# Mutating a minibinder against ClpS

The target is the ATP-dependent Clp protease adapter protein ClpS from Nostocales.

Target sequence: MSVETIEKRSTSRQLAPRYRVLLHNDDYNSMEYVVKVLMTTVTSITQPQAVSIMMEAHHNGLALVISCAQEHAEFYCETLTNHGLISTIEPDE

Starting binder sequence: GRKSPAEMLRELYEKIKKRAEQGEFDLTLIEIWLAIYDMVPDKFLEGKREEIEEIKEELLELEARQ

A model of the two together, with the target as the first chain:
């Protein structure tokens, strides 16, 4: 689309939009590398959580990493991508 | 998915073995292996259960030795 119209269509009571950071399946990076990048990028994630995210992305093709404010989601997605992982964001419904 | 949980566990084990043969003990890889094992229901390991359990015992022994 040529023009993105970002405007408040909601009342002042609506919370700021949240975005989901997603990890896609990746056959090129080792399991330990994916876990390391997740933990160093999103420091609130523990090793078992990072393993769970990696496993879900592998089995289902896609996994939720975290839900957060748009600016943080953009940062996480860019950082994951810069480290060779496949990441996208989408609005949280 | 492309790899079954049993295949993932075997692949990581082979990497752990290869590093151990080179004198490199990596606790992080063993802990990742165990985390995967804990997440996989037993029914997805049937047919390979004895093999996976033997690997688990070997990795726990390696971990205990540091």
């Amino acid at each position: 689309m040529s023009v993105e119209t970002i405007e408040k269509r909601s009342t002042s009571r609506q919370l700021a939009p949240r975005y989901r950071v997603l990890l896609h399946n990746d056959d090129y990076n080792s399991m330990e590398y994916v876990v390391k990048v997740l933990m160093t990028t999103v420091t609130s994630i523990t090793q078992p959580q990072a393993v769970s995210i990696m496993m879900e992305a592998h089995h289902n093709g896609l996994a939720l990493v975290i839900s957060c404010a748009q600016e943080h989601a953009e940062f996480y997605c860019e950082t994951l991508t810069n480290h060779g992982l496949i990441s996208t964001i989408e609005p949280d419904e | 998915g492309r790899k079954s949980p049993a295949e993932m566990l075997r692949e990581l084990y082979e990497k752990i073995k290869k590093r151990a043969e080179q004198g490199e003990f990596d606790l992080t890889l063993i802990e990742i292996w165990l985390a995967i094992y804990d997440m996989v229901p037993d029914k997805f390991l049937e047919g390979k259960r004895e093999e996976i359990e033997e690997i688990k015992e070997e990795l726990l022994e390696l971990e205990a030795r540091q």

All structures and outcomes here are computed predictions, and none has been measured in an experiment.

1. In the starting binder, the first reference, loop residue R2 grazes target N25 and H58. Does R2->H help or harm predicted binding? It harms it, and the reference stays. The mutant has no reliable pose, and such faint original contacts do not explain the loss.

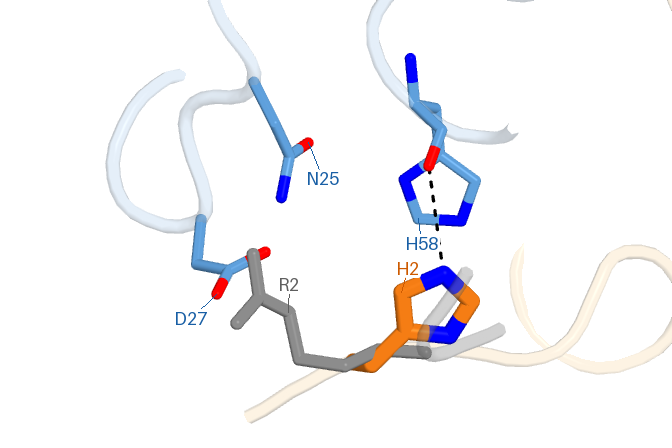
R2->H near target N25, D27 and H58, with the old side chain gray, the new one orange and target residues blue. Dashes in these pictures mark polar contacts in a single prediction; the discussion ignores those that don't recur across predictions.

2. Binder L29, in helix 2, rests against target E32. Does L29->A cost any predicted binding? Yes, binding is lost, and the mutation is dropped. The binder's placement becomes uncertain, perhaps because alanine is too short to cover the carbon stem of the glutamate.

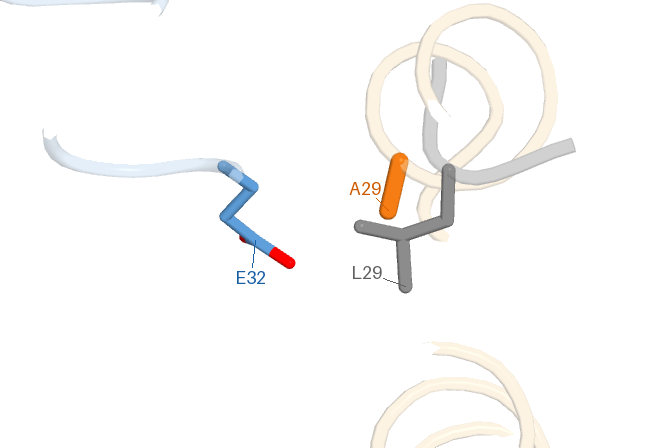
L29->A beside target E32.

3. Binder L12, in helix 1, only brushes target E32. Does L12->V strengthen predicted binding? No, binding gets weaker, and no dependable complex emerges. Valine branches close to the backbone and suits a helix less well than leucine, which may unsettle the binder.

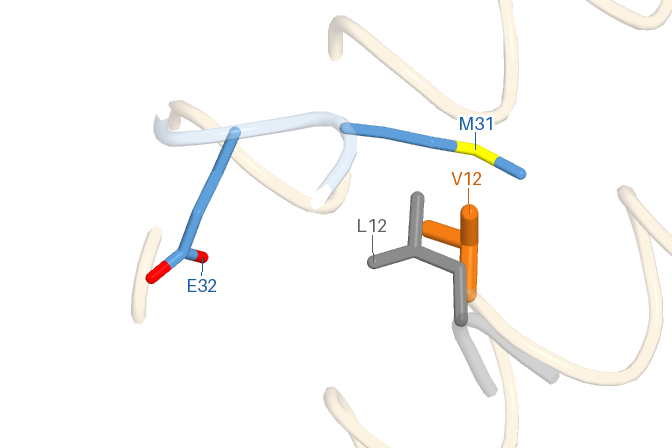
L12->V near target M31 and E32.

4. The reference still has L12 in light contact with target E32. Is L12->Y expected to help or harm binding? It harms it, leaving the pose in doubt. With both a smaller and a larger replacement faring worse, leucine may fit the binder's own packing particularly well.

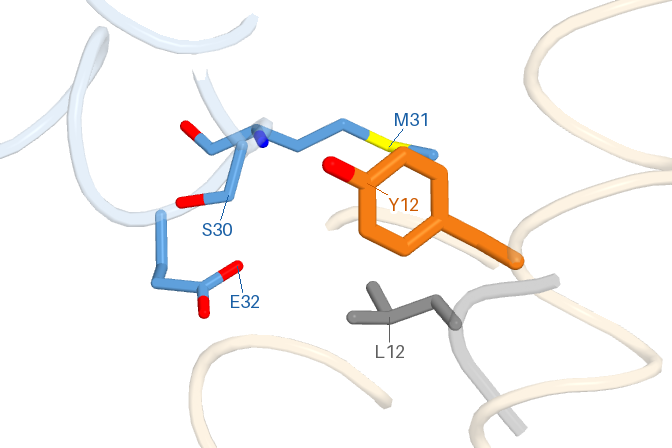
L12->Y laid onto the reference pose, near target S30, M31 and E32.

5. Binder K3 lies against target H58 and makes a backbone hydrogen bond to it. Binder M8, in helix 1, nestles among target M31, M54, M55 and H58, while binder L29 meets target E32. Does K3->N + M8->V + L29->K cost any predicted binding? No, binding roughly holds, though the reference is unchanged. N3 and V8 make no lasting contact, K29 still meets target E32, and the binder shifts. Binder I32, W33 and A35 gain contacts with target K36, E32 and Q47, respectively. Binder K15 loses its salt bridge to target E32, and binder A35 and I36 leave target V51 and M55. The gains seem to offset the losses.

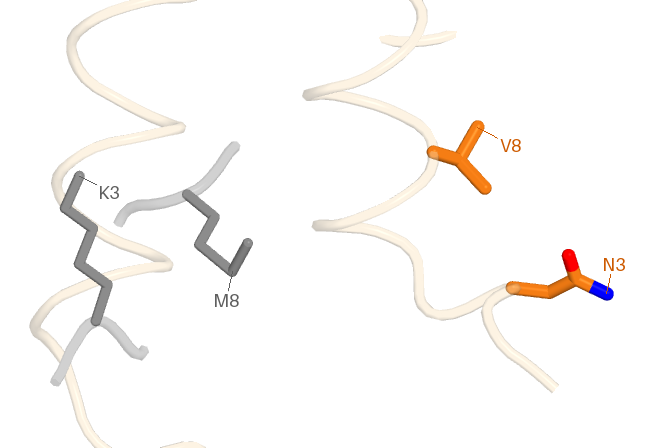
M8->V and K3->N, with the old binder laid onto the new pose and no target residue near enough to draw.

6. Binder E11, in helix 1, touches target M31. In helix 2, L29 touches target E32 and I36 covers target V51 and M55. Does E11->D + L29->M + I36->E strengthen predicted binding? No, it weakens it, and the mutant cannot be placed with confidence. A charge at position 36 facing nonpolar side chains is a plausible cause, but the three effects cannot be separated.

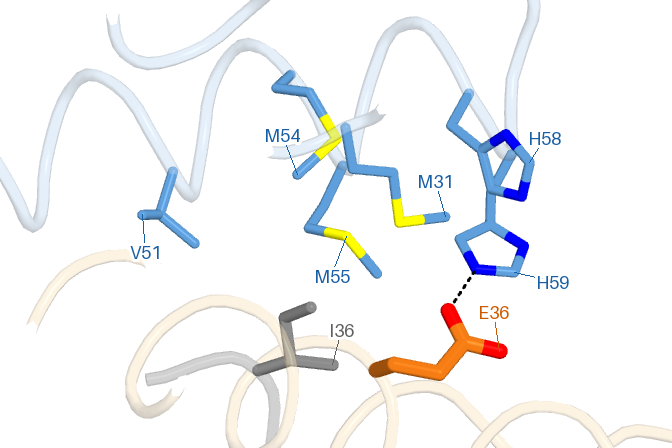
I36->E among target M31, V51, M54 and M55.

7. Binder M39, in helix 2, lies across target P48, V51 and S52. Does M39->Q help or harm predicted binding? It helps greatly, and this mutant becomes the reference. Q39 keeps only the contact with target S52, while binder I36 now reaches target M54. A polar amide probably suits the serine's surroundings better than methionine does, and may let the helix settle differently.

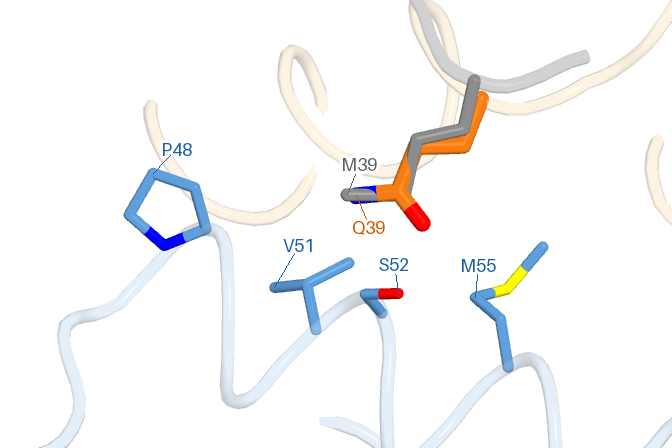
M39->Q beside target P48, V51, S52 and M55.

8. Binder E11 leans on target M31. Does E11->S cost anything in modelled binding? Yes, binding falls, so E11 stays. Serine only skims the methionine, suggesting that the longer carbon stem of glutamate supplies useful packing.

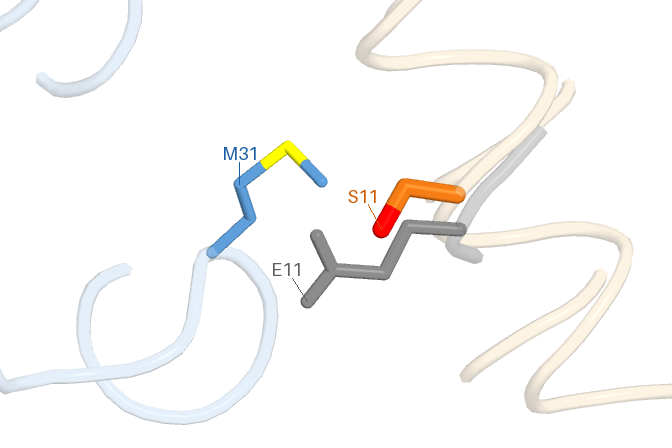
E11->S beside target M31.

9. Binder A35, in helix 2, sits against target V51. Does A35->V strengthen predicted binding? No, it stays about the same, and the reference keeps alanine. The new valine touches target P48 and V51, and binder R19 gains a salt bridge to target E32, but binder I36 loses target M54. These changes may cancel out.

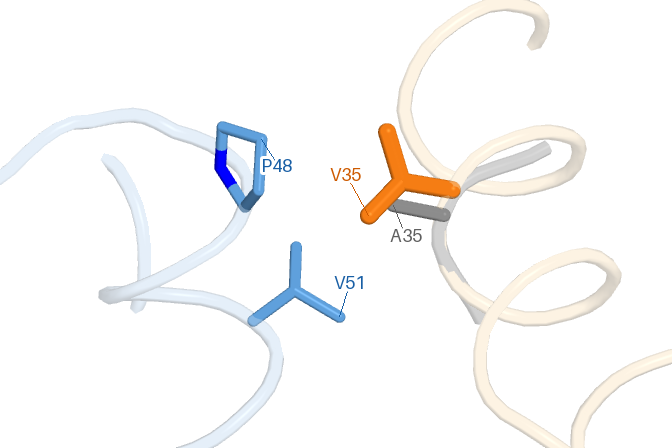
A35->V beside target P48 and V51.

10. In the current reference, R2 lies against target H58 and hydrogen bonds to the backbone of H58 and H59. Binder K3 has a backbone hydrogen bond to target H58, and binder K15, in helix 1, contacts target E32 and forms a salt bridge with it. Does R2->N + K3->S + K15->H help or harm predicted binding? It harms it severely, and no trustworthy pose remains. Shorter, largely neutral side chains probably give up both reach and charge pairing, though no single mutation can be blamed.

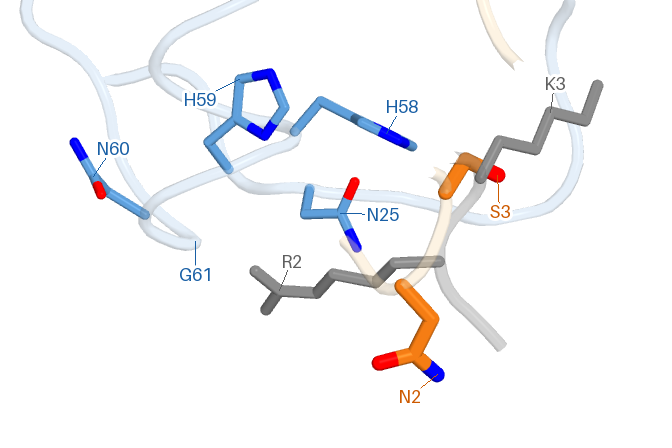
R2->N and K3->S near target N25, H58, H59, N60 and G61.

11. Binder R2 engages target H58 and H59, while binder E11 meets target M31. Does R2->N + E11->F cost any predicted binding? Yes, a great deal, and the arrangement of the complex becomes unclear. Asparagine may fall short of the target backbone, or phenylalanine may crowd the methionine. Neither mutation is tested alone.

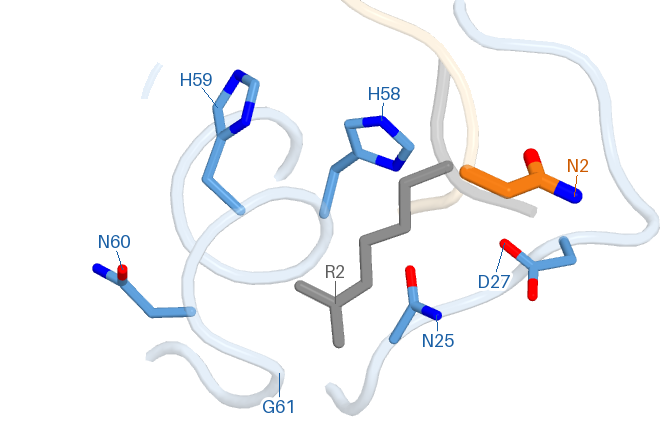
R2->N laid onto the reference pose, near target N25, D27, H58 and H59.

12. Binder A35 faces target V51 with just a methyl group. Does A35->F strengthen predicted binding? No, binding gets far weaker, with no convincing placement. The rigid ring is probably too large for the space between the helices.

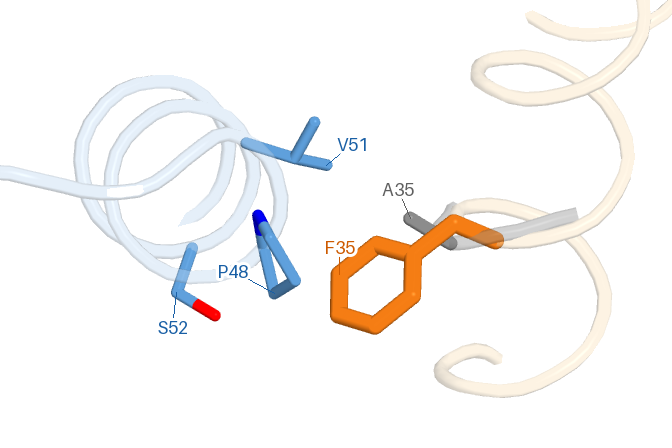
A35->F beside target P48, V51 and S52.

13. Binder Q39 rests on target S52. Is Q39->P expected to help or harm binding? It harms it badly, and the pose is unresolved. Proline removes the side-chain amide and cannot donate a backbone hydrogen bond, so it likely distorts this end of helix 2.

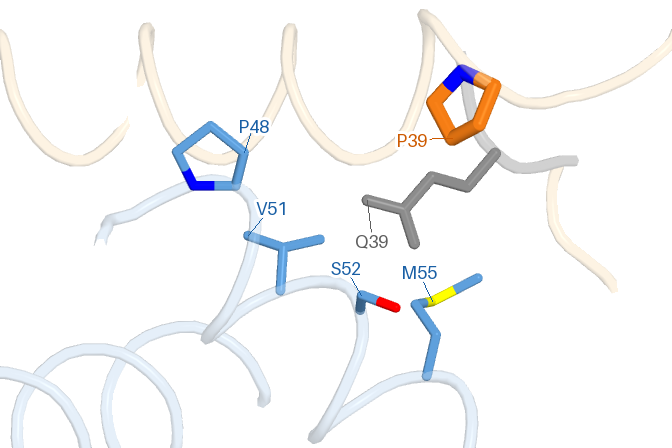
Q39->P near target P48, V51, S52 and M55.

14. Binder E31, in helix 2, makes only glancing contact with target Q47. Does E31->D cost any predicted binding? Yes, the loss is large, and the mutant lacks a reliable pose. That slight contact does not explain it. Since the charge is unchanged, aspartate's shorter reach or poorer fit in helices may matter.

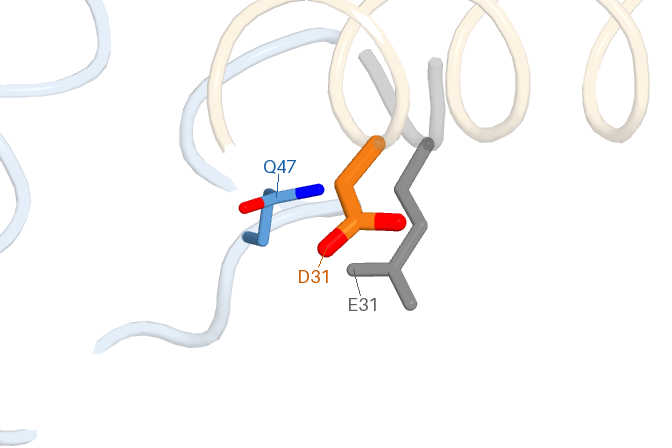
E31->D beside target Q47.

15. Binder M8 fits among target M31, M54, M55 and H58. Does M8->Y strengthen modelled binding? No, it weakens it sharply, and the binder's position becomes uncertain. Flexible methionine can adapt to this mostly nonpolar patch, whereas a stiff ring with a hydroxyl probably cannot.

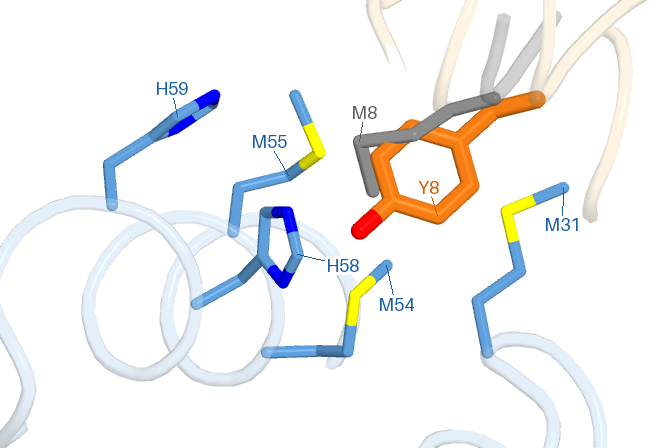
M8->Y among target M31, M54, M55, H58 and H59.

16. Binder A35 still contacts only target V51. Does A35->I help or harm predicted binding? It helps, and the mutant becomes the reference. I35 spans target Q47, P48 and V51. As with valine, binder R19 gains a salt bridge to target E32 and binder I36 loses target M54. The advantage therefore seems to come from reaching Q47 without the bulk of phenylalanine.

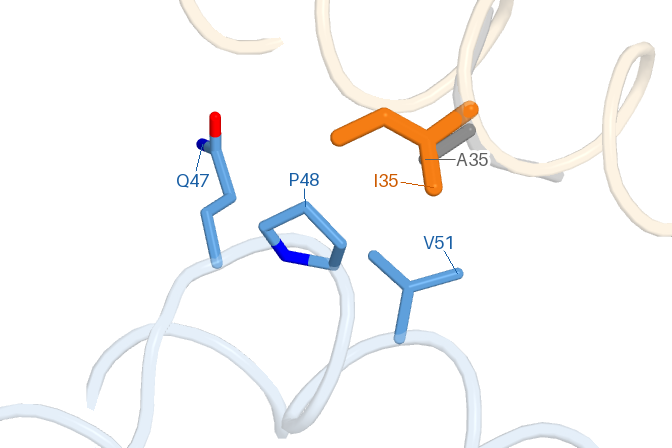
A35->I beside target Q47, P48 and V51.

17. Binder I36 now rests on target M55, while binder loop residue D42 has no persistent target contact. Does I36->M + D42->P cost any predicted binding? No, it gains binding, and both mutations enter the reference. M36 reaches target M31, V51 and M55, and P42 stays off the interface. Binder Q39 gains a hydrogen bond to the backbone of target S52, while binder M8 loses target M55. Methionine may fill the nonpolar patch better, but proline could also contribute by stiffening the loop.

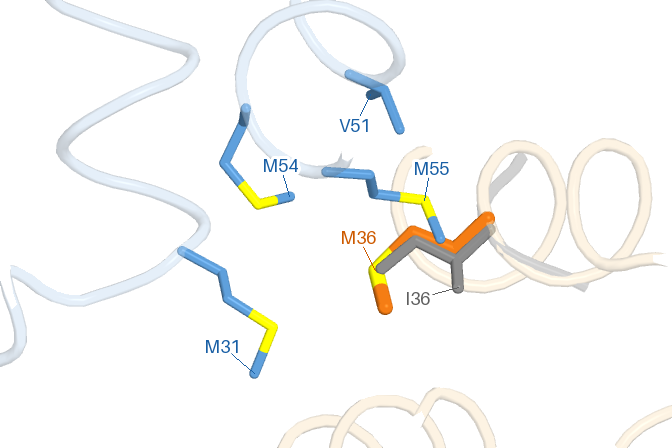
I36->M among target M31, V51, M54 and M55.

18. Binder T28, in helix 2, grazes target Q47, and binder loop residue V40 grazes target M55. Binder E63, in helix 3, has no stable target contact. Does T28->N + V40->T + E63->K strengthen predicted binding? Yes, it does, and all three are kept. N28 hydrogen bonds to target Q47, T40 still only brushes target M55, and K63 remains off the interface. Binder K15 loses its packing against target E32 but keeps the salt bridge. The new bond is a likely contributor, although its effect is not isolated.

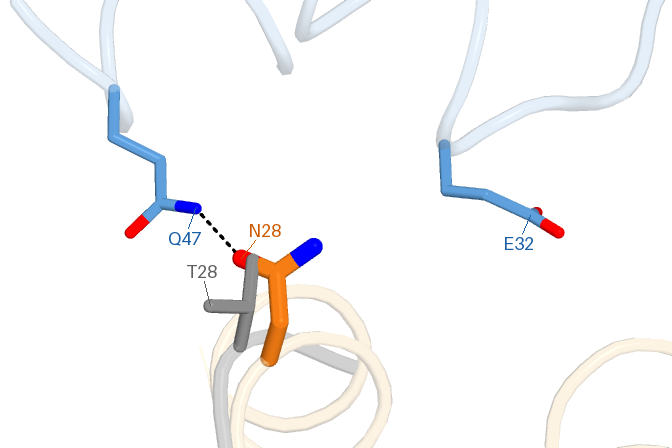
T28->N near target E32 and Q47.

This last mutant is the best design overall, and is predicted to bind far better than the start. It carries T28->N + A35->I + I36->M + M39->Q + V40->T + D42->P + E63->K.

Final binder sequence: GRKSPAEMLRELYEKIKKRAEQGEFDLNLIEIWLIMYDQTPPKFLEGKREEIEEIKEELLELKARQ

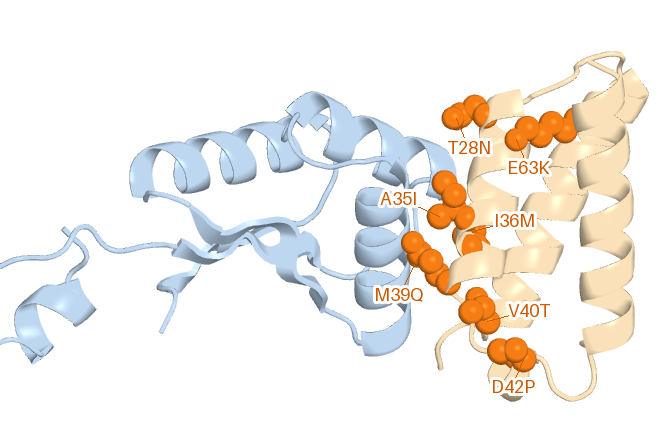
The whole final complex, with the target pale blue, the binder pale orange and side chains that differ from the start as orange spheres.

The predictions favor a nonpolar, nonaromatic center against this target. Binder M8 meets target M31 and H58, binder I32 meets target E32 and V35, and binder M36 covers target M31, V51 and M55. Binder position 35 does best with isoleucine across target Q47, P48 and V51, where alanine and valine seem too small and phenylalanine too large.

Around that center, they favor polar side chains with enough reach. Glutamine at binder position 39 has the clearest support, and in the final design it hydrogen bonds to the backbone of target P48 and S52. Binder N28 bonds to target Q47, although it, like M36, is tested only alongside other mutations. Binder K15 pairs with target E32, while binder R2, K3 and P5 lie along target H58 and H59. Binder E11 and L29 appear to need their length to meet target M31 and E32.

The predictions argue against aromatic rings at binder positions 8 and 35, proline at 39, very short side chains at 11 and 29 and, less certainly, a charge at 36. They also favor keeping binder R2, L12 and E31, where the replacements tried weaken modelled binding even when the original contact is faint.